User: What surface does this nanobody cover on its target, a plasmid stabilization protein from Bacteroidia?

Target: MSYPVRYSTRAYTEYEEILEYVFENFGANVAAKIDRYFEEMIDHIAVNPYLYPYSNKKKNLRRCVISSQTTLYYRFNGEYVELASFRGNRMNPETLSL

Starting nanobody: QVQLQESGGGLVQTGGSLRLSCKASGRRLIGYIVAWSRQAPGKQREFVASIVGIGGTTYYSGSVKGRFTVSRDNAKETVYLQMNDLKPEDSAVYYCAAGFGRKGPRNLENYVYWGRGTQVTVSS

A model of the two together, with the target as the first chain:
Amino acid sequence: MSYPVRYSTRAYTEYEEILEYVFENFGANVAAKIDRYFEEMIDHIAVNPYLYPYSNKKKNLRRCVISSQTTLYYRFNGEYVELASFRGNRMNPETLSL
Amino acid sequence: QVQLQESGGGLVQTGGSLRLSCKASGRRLIGYIVAWSRQAPGKQREFVASIVGIGGTTYYSGSVKGRFTVSRDNAKETVYLQMNDLKPEDSAVYYCAAGFGRKGPRNLENYVYWGRGTQVTVSS
């Protein structure tokens, strides 16, 4: 039992950019493995969207460190999970514009 | 991994139309560029068309531009190739592929997953 997952335009673009970066630097096999790992973590969120804490409660924004290098920001409205952004873990979270 | 299944091939007369479908199963196509390629007997596999992202930037080989249209239905995990004004030179096995490297969408080496192909035969 899991909720539907939808990518915002920003999250979709950032996801493509991450996979492109991994492909260019580490090859297609590594890119496919990273993609599979991200999908598995997103599926965990789809099963339990409340698992991860708010990063900004007023904006209903939750934060999941999805890998050692990437943080996923998402929202849950009771009906579906909206993936809001994928960001590098070393980026300052105060510069996040969502 | 991503499993791709083509359908919609067949025999058609010159000037006719066909619509090919490429359905992904086992997982989502989000994050992949998707291309159509084709291979006629005795010839090298060649790029036909590709589509990148939700917004759907499309790319075409010169030989099909203006006649073929690639499109994507993310809800169905399906990519289509509408082929109009078909010519005998378009006869080939058509393959769907998914991959990476959106800066090189025409480069077939960037595609990791391949379907088994569907035959298109255009008769005079």

Advisor: The site is mostly helical. It combines the target's aromatic and nonpolar residues, including Tyr7 on a strand, Tyr12, Tyr15, Leu19 and Phe23, with acidic ones such as Glu16, Glu20, Asp35, Glu39 and Asp43. All structures and binding effects here are inferred by computation, not measured.

Each step changes the nanobody and is compared with the current lead, initially the starting sequence. Numbering runs sequentially along each chain, without an antibody scheme.

User: What do Gly53Leu and Ile54Leu do in CDR2?

Advisor: The starting nanobody cannot be placed reliably on the target, so its residues have no known partners. The pair is predicted to weaken binding. The variant's placement is also uncertain, leaving no contacts to explain why.

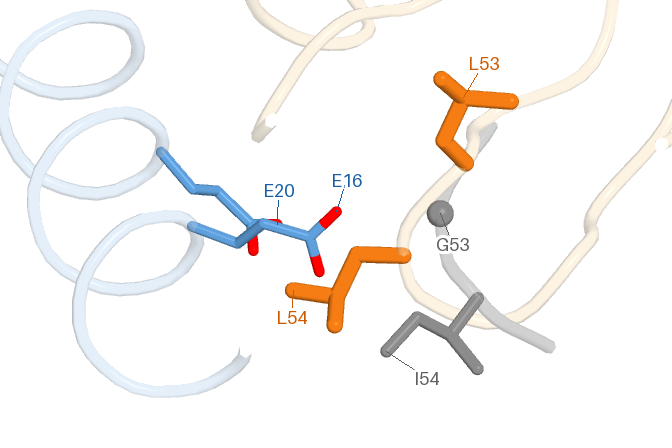
Gly53Leu and Ile54Leu near the target's Glu16 and Glu20, with the old binder overlaid on the new pose; old side chains are gray, new ones orange and target residues blue. The close-ups each come from a single predicted structure, whose polar contacts are dashed; only those that persist from model to model count as bonds in the text.

User: What about Arg27Phe with Gly31Leu in CDR1?

Advisor: These replace a positive charge and a flexible glycine with nonpolar groups, and are predicted to destabilize the complex. Losing a charge might matter beside an acidic surface, but no dependable pose confirms that.

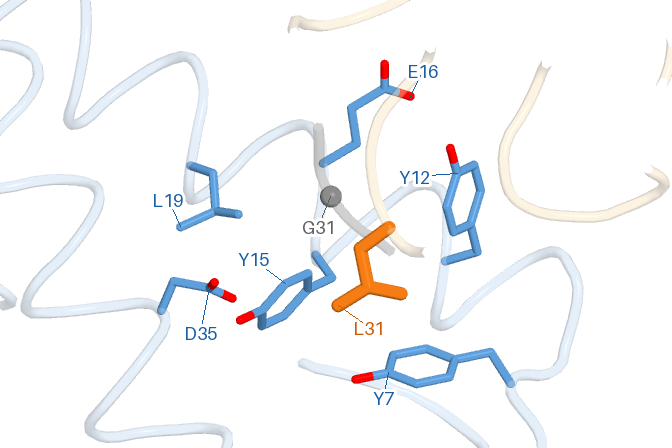
Gly31Leu with the target's Tyr7, Tyr12, Tyr15 and Leu19.

User: And Gly31Asn alone?

Advisor: Adding this small amide to the starting CDR1 is predicted to weaken binding. The model does not settle where it sits.

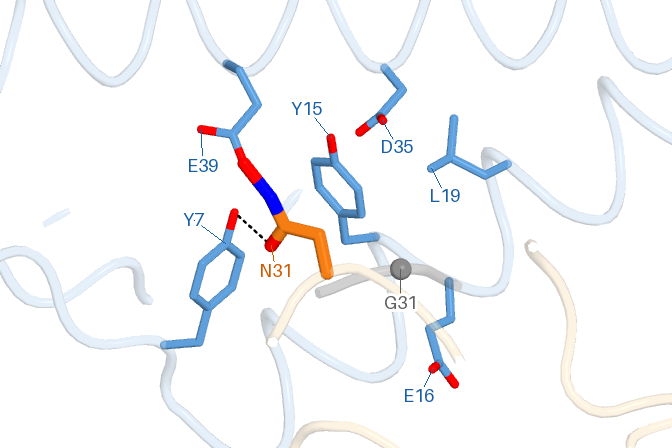
Gly31Asn with the target's Tyr7, Tyr15 and Asp35.

User: Suppose Gly31Asn comes with Ile30Lys, Gly53Ala and Phe100Met?

Advisor: This step alters all three CDRs, and the prediction is a less stable complex. With placement unresolved, no single change can be blamed.

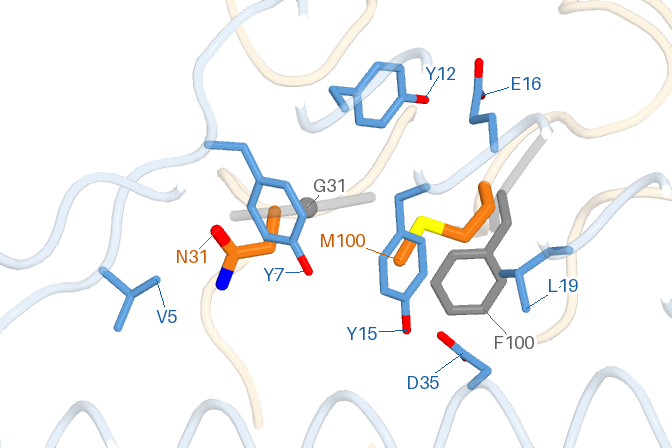
Phe100Met and Gly31Asn near the target's Tyr7, Tyr15 and Leu19, with the old binder overlaid.

User: How does Val112Trp fare?

Advisor: Swapping a compact CDR3 side chain for a large ring is predicted to destabilize the complex. Whether the ring crowds the target or disturbs its own loop is unclear.

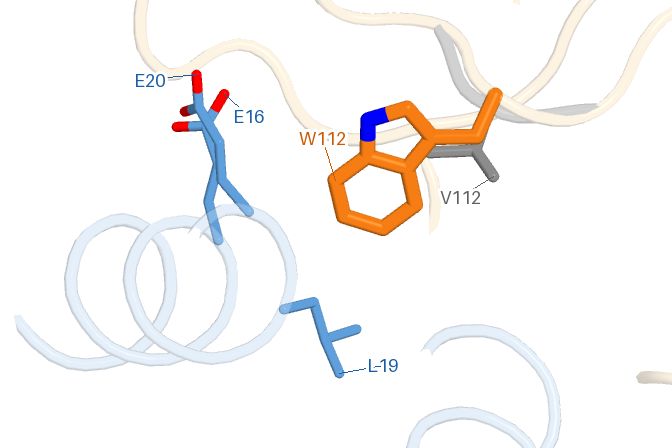
Val112Trp near the target's Glu16, Leu19 and Glu20, with the old binder overlaid.

User: What happens with Arg27Tyr, Gly31Tyr, Gly53Tyr and Arg102His?

Advisor: Rings replace arginines and glycines, and binding is predicted to weaken. Tyrosine is common in antibody interfaces, but these additions yield no trustworthy pose.

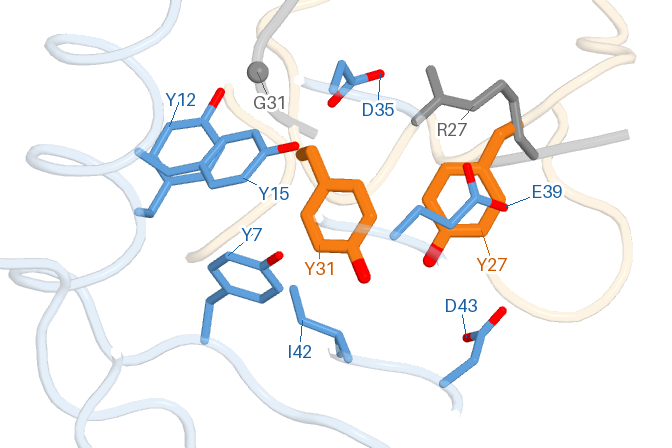
Arg27Tyr and Gly31Tyr with the target's Tyr7, Tyr12, Asp35 and Glu39.

User: And Gly53Asp?

Advisor: An acid in CDR2 is predicted to destabilize the complex. Repulsion from the target's acids or lost glycine flexibility could contribute, though the geometry is too uncertain to tell.

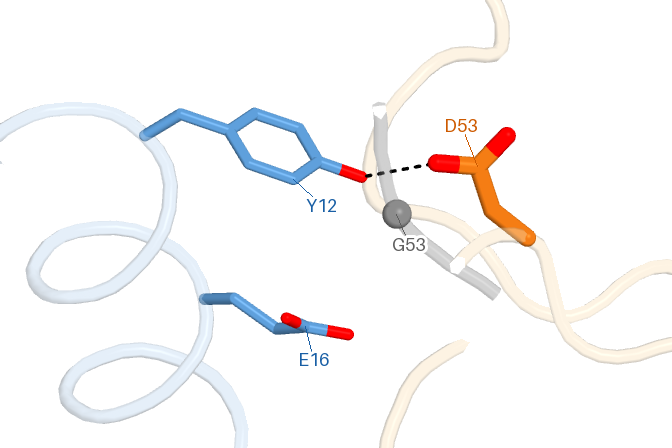
Gly53Asp with the target's Tyr12 and Glu16.

User: How about Arg27Glu, Gly31Phe, Asn110Lys and Val112Met?

Advisor: Together they reverse a CDR1 charge, add a positive one in CDR3 and enlarge two residues. Predicted binding is essentially unchanged, and the pose stays unresolved. The starting sequence remains the current lead.

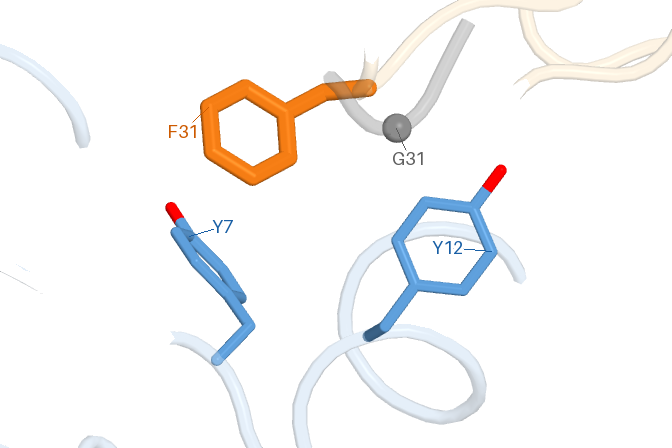
Gly31Phe near the target's Tyr7 and Tyr12, with the old binder overlaid.

User: What does Arg27Pro do?

Advisor: Proline removes the charge and constrains the backbone, and it is predicted to weaken binding. No reliable contacts distinguish those effects.

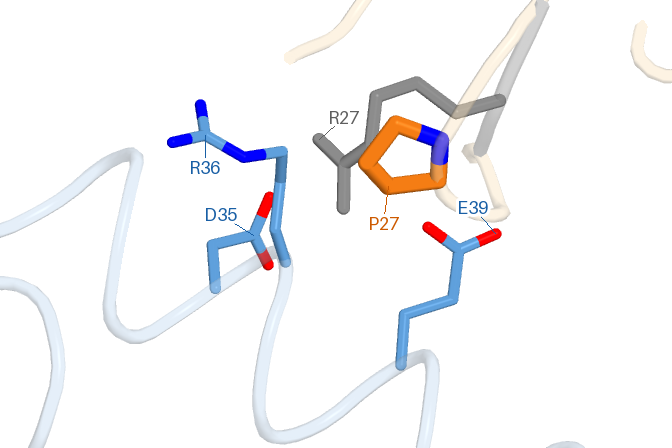
Arg27Pro with the target's Asp35, Arg36 and Glu39.

User: And Arg27Tyr, Gly53Leu, Ile54Phe and Phe100Leu?

Advisor: This more hydrophobic set is predicted to destabilize the complex. It also lacks a credible pose, so the cause is unknown.

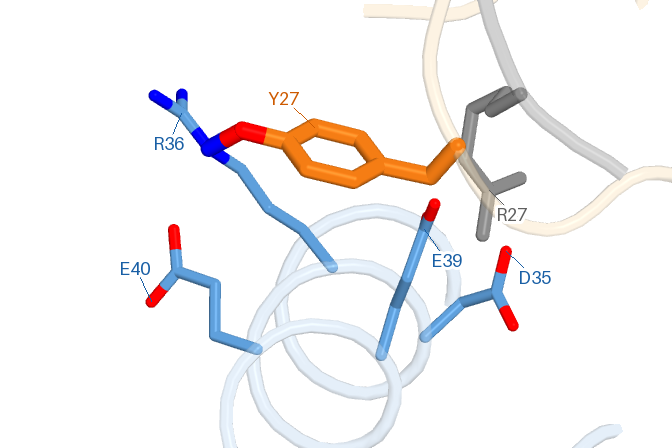
Arg27Tyr with the target's Asp35, Arg36, Glu39 and Glu40.

User: What follows from Arg28Thr, Ile30Leu, Arg102Leu and Tyr113Glu?

Advisor: With two arginines removed and an acid added, weaker binding is predicted. A more negative nanobody may suit this surface poorly, an inference from composition alone.

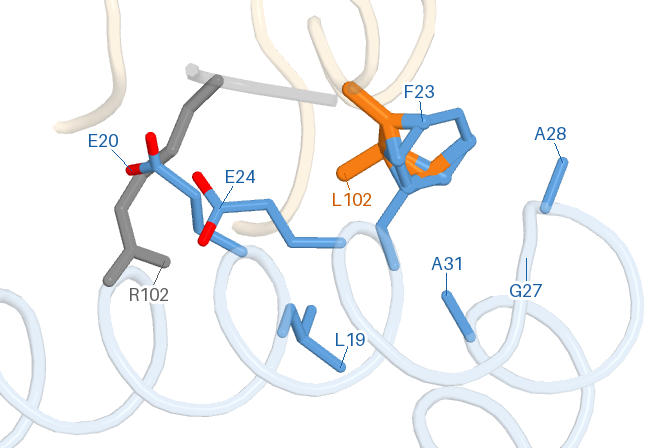
Arg102Leu near the target's Leu19, Glu20, Phe23 and Glu24, with the old binder overlaid.

User: And Arg102Glu by itself?

Advisor: Reversing this CDR3 charge is predicted to destabilize the complex. Every step replacing Arg102 has fared worse, which suggests its charge is useful, although this variant cannot be positioned with confidence.

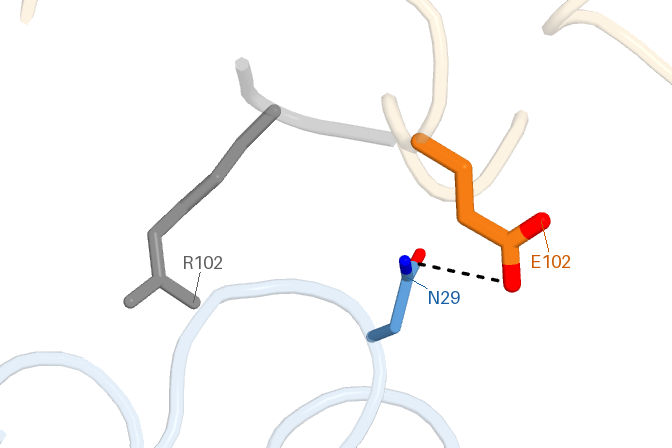
Arg102Glu near the target's Asn29, with the old binder overlaid.

User: What about Tyr32Lys?

Advisor: The CDR1 tyrosine has no established partner. Replacing it is predicted to strengthen binding, and this design becomes the current lead. A credible pose emerges, with Lys32 forming a salt bridge to the target's Asp35. That pairing probably helps fix the loop's position, and because the change comes alone, it earns the credit.

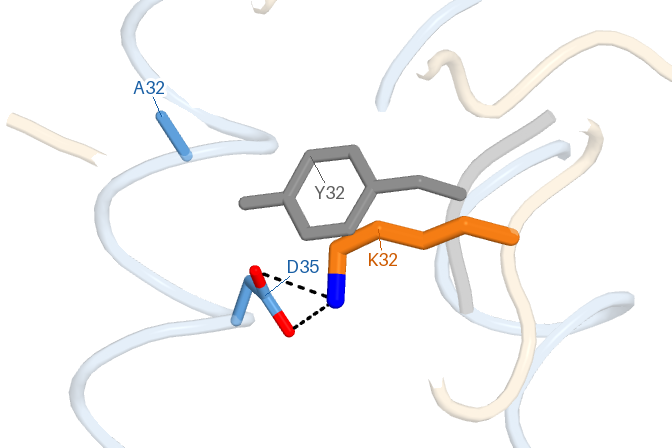
Tyr32Lys with the target's Ala32 and Asp35.

User: On that design, what do Arg27Lys, Gly31Arg, Phe100Tyr and Tyr113Leu do?

Advisor: Arg27 rests against the target's Val5 and forms salt bridges with Glu39 and Asp43, while Gly31 grazes the target's Tyr12, Tyr15 and Glu16. Phe100 lies on the target's Leu19, Phe23, Ala31, Ala32 and Asp35, and Tyr113 hydrogen-bonds to that aspartate.

The combination is predicted to weaken binding greatly, and the pose becomes unreliable. Arginine may be too large for position 31, but the changes cannot be separated. They are dropped.

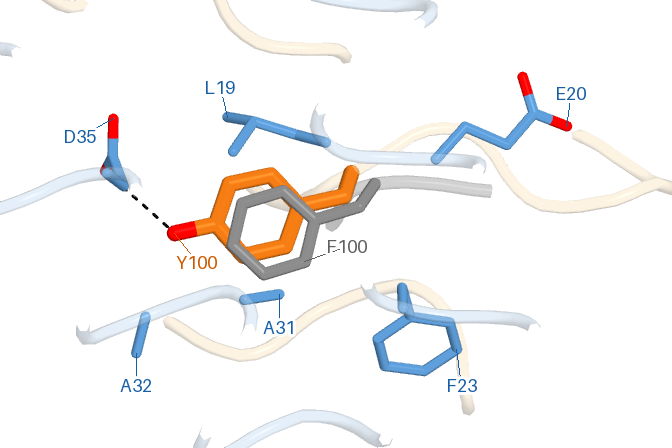
Phe100Tyr with the target's Leu19, Phe23, Ala31 and Asp35.

User: And Ile54Ala with Tyr113Ala?

Advisor: Ile54 sits against the target's Tyr12, and Tyr113 has its hydrogen bond to the target's Asp35. Trimming both is predicted to stabilize the complex, giving a new current lead.

The nanobody shifts. Ala54 still meets Tyr12, and its backbone hydrogen-bonds to the target's Glu16, while Ala113 makes no lasting contact. Arg28 gains a backbone hydrogen bond to the target's Glu39. Arg27 leaves the target's Val5 and Asp43 for the like-charged Arg36, and Phe100 leaves Asp35. Smaller side chains may allow a better overall seating that outweighs these costs, though neither change is tested alone.

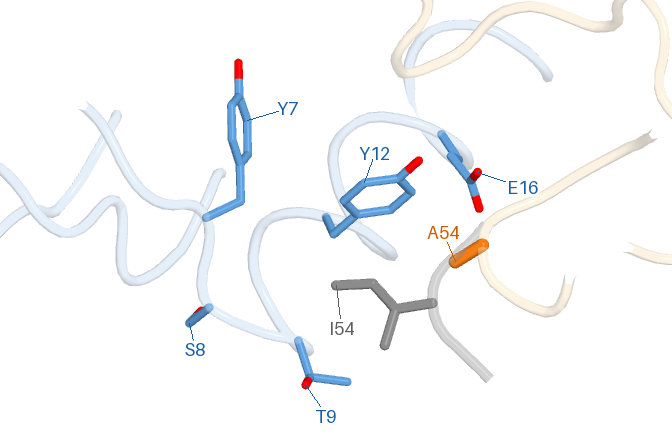
Ile54Ala with the target's Thr9, Tyr12 and Glu16.

User: What do Phe100Tyr and Asn110Leu do?

Advisor: Phe100 now covers the target's Leu19, Phe23, Ala28, Ala31 and Ala32, and Asn110 also leans on Phe23. The pair is predicted to leave binding about the same, so it is not kept.

Tyr100 retains Leu19, Phe23 and Ala31, and Leu110 stays on Phe23. The backbone hydrogen bond to the target's Glu16 passes from Ala54 to Gly53, Ala54 reaches the target's Thr9, and Arg28 pairs with the target's Asp43. The new side chains seem to do much the same job as the old.

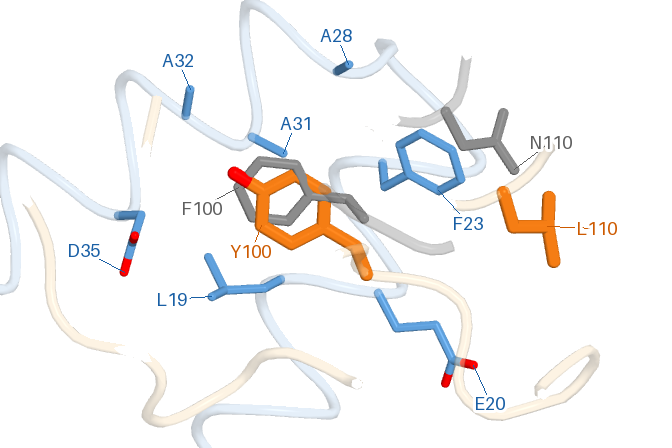
Phe100Tyr and Asn110Leu with the target's Leu19, Phe23 and Ala31.

User: How about Arg28Tyr, Gly31Val, Arg102Pro and Asn110Arg?

Advisor: Arg28 holds the target's Glu39 through a salt bridge and a backbone hydrogen bond. Arg102 pairs with the target's Glu16 and hydrogen-bonds through its backbone to Glu20. Gly31 only brushes the target's Tyr15, Glu16 and Leu19, and Asn110 touches Phe23.

A large destabilization of the complex is predicted, with no dependable pose left. Removing arginines that grip acids is a plausible cause, and proline cannot donate a backbone hydrogen bond, but the other changes may contribute. The current lead stands.

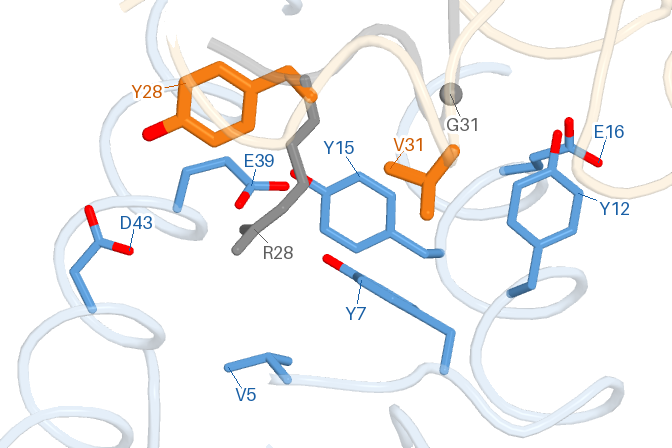
Arg28Tyr and Gly31Val with the target's Tyr12, Tyr15, Glu39 and Asp43.

User: And Gly31Asn, Phe100Tyr, Gly101Ser and Asn110Leu together?

Advisor: Gly31 has only those light contacts, and Gly101 skims the target's Glu20 and Phe23. Phe100 and Asn110 lie on the patch around Phe23. This step is predicted to strengthen binding, and all four changes enter the current lead.

Asn31 nestles against the target's Tyr7 and Tyr15, hydrogen-bonding to Tyr7 and, through the backbone, to Tyr12. Ser101 presses on the target's Phe23, which Leu110 now only grazes, while Tyr100 covers Leu19, Phe23, Ala31 and Asp35. Lys32 adds a salt bridge to the target's Glu39 as Arg28 moves its own to Asp43. Ile30 loses the target's Tyr15, and Ala54 its bond to Glu16.

Since Phe100Tyr with Asn110Leu makes little difference, Asn31, Ser101 or both probably tip the balance. Gly31Asn alone is unfavorable in the starting sequence, so any benefit from it seems to depend on the surrounding changes.

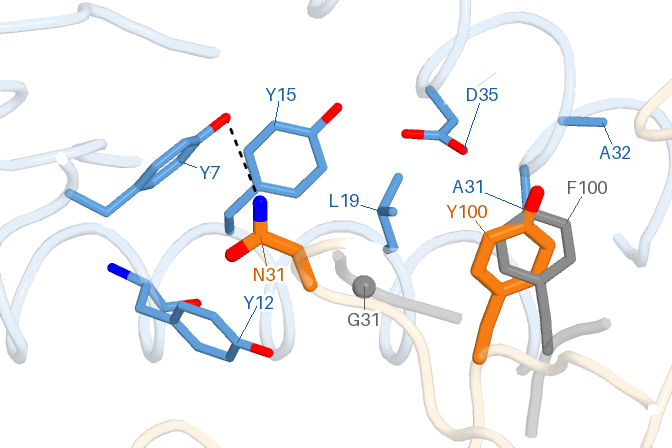
Phe100Tyr and Gly31Asn with the target's Tyr7, Tyr12, Tyr15, Leu19 and Asp35.

User: What does Ile30Phe do?

Advisor: Ile30 fits against the target's Tyr7 and Tyr12. The larger ring is predicted to weaken binding and is not kept. Phe30 touches the same tyrosines, while Lys32 loses its close packing on the target's Asp35. New hydrogen bonds, from Gln1 to the target's Asn29 and from Asn31 to the Tyr12 backbone, do not compensate. The ring may nudge CDR1 out of place, but the contacts explain little.

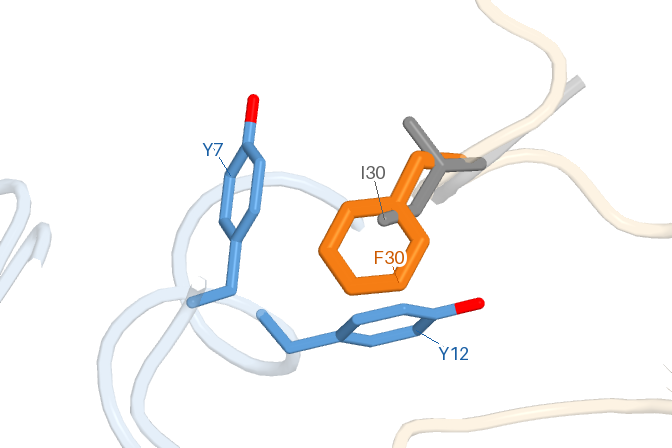
Ile30Phe with the target's Tyr7 and Tyr12.

User: Which design comes out best, and what does this target want from a binder?

Advisor: The best carries Gly31Asn, Tyr32Lys, Ile54Ala, Phe100Tyr, Gly101Ser, Asn110Leu and Tyr113Ala. It is predicted to bind far more strongly than the start, with moderate confidence in its interface.

Final nanobody: QVQLQESGGGLVQTGGSLRLSCKASGRRLINKIVAWSRQAPGKQREFVASIVGAGGTTYYSGSVKGRFTVSRDNAKETVYLQMNDLKPEDSAVYYCAAGYSRKGPRNLELYVAWGRGTQVTVSS

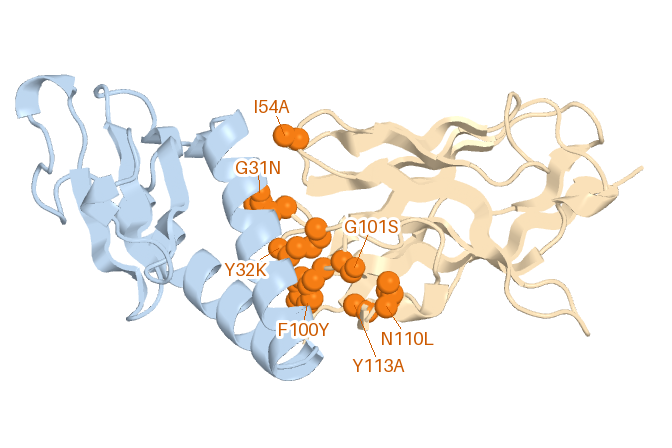
The final complex, with the target pale blue, the binder pale orange and side chains that differ from the start as orange spheres.

The predictions favor positive side chains facing the target's acids. Lys32 has the clearest support. It and Arg27 pair with the target's Asp35 and Glu39, while Arg28 meets Asp43, Arg102 meets Glu17 and Glu20, and Lys103 meets Glu24.

For the target's nonpolar patch around Leu19 and Phe23, they favor an aromatic residue at binder position 100, flanked by the smaller Ser101 and Val112. The target's tyrosines appear to suit compact partners: Ile30, Ala54 and, in this setting, Asn31. The binder's Gly53 adds a backbone hydrogen bond to the target's Glu16, and framework Arg72 hydrogen-bonds to the target's Tyr12.

The predictions argue against replacing Arg102, putting an acid at position 53, or placing a large ring at 30 or 112. More tentatively, since the evidence comes from grouped changes, they also disfavor removing Arg28 or loading CDR2 with hydrophobic bulk.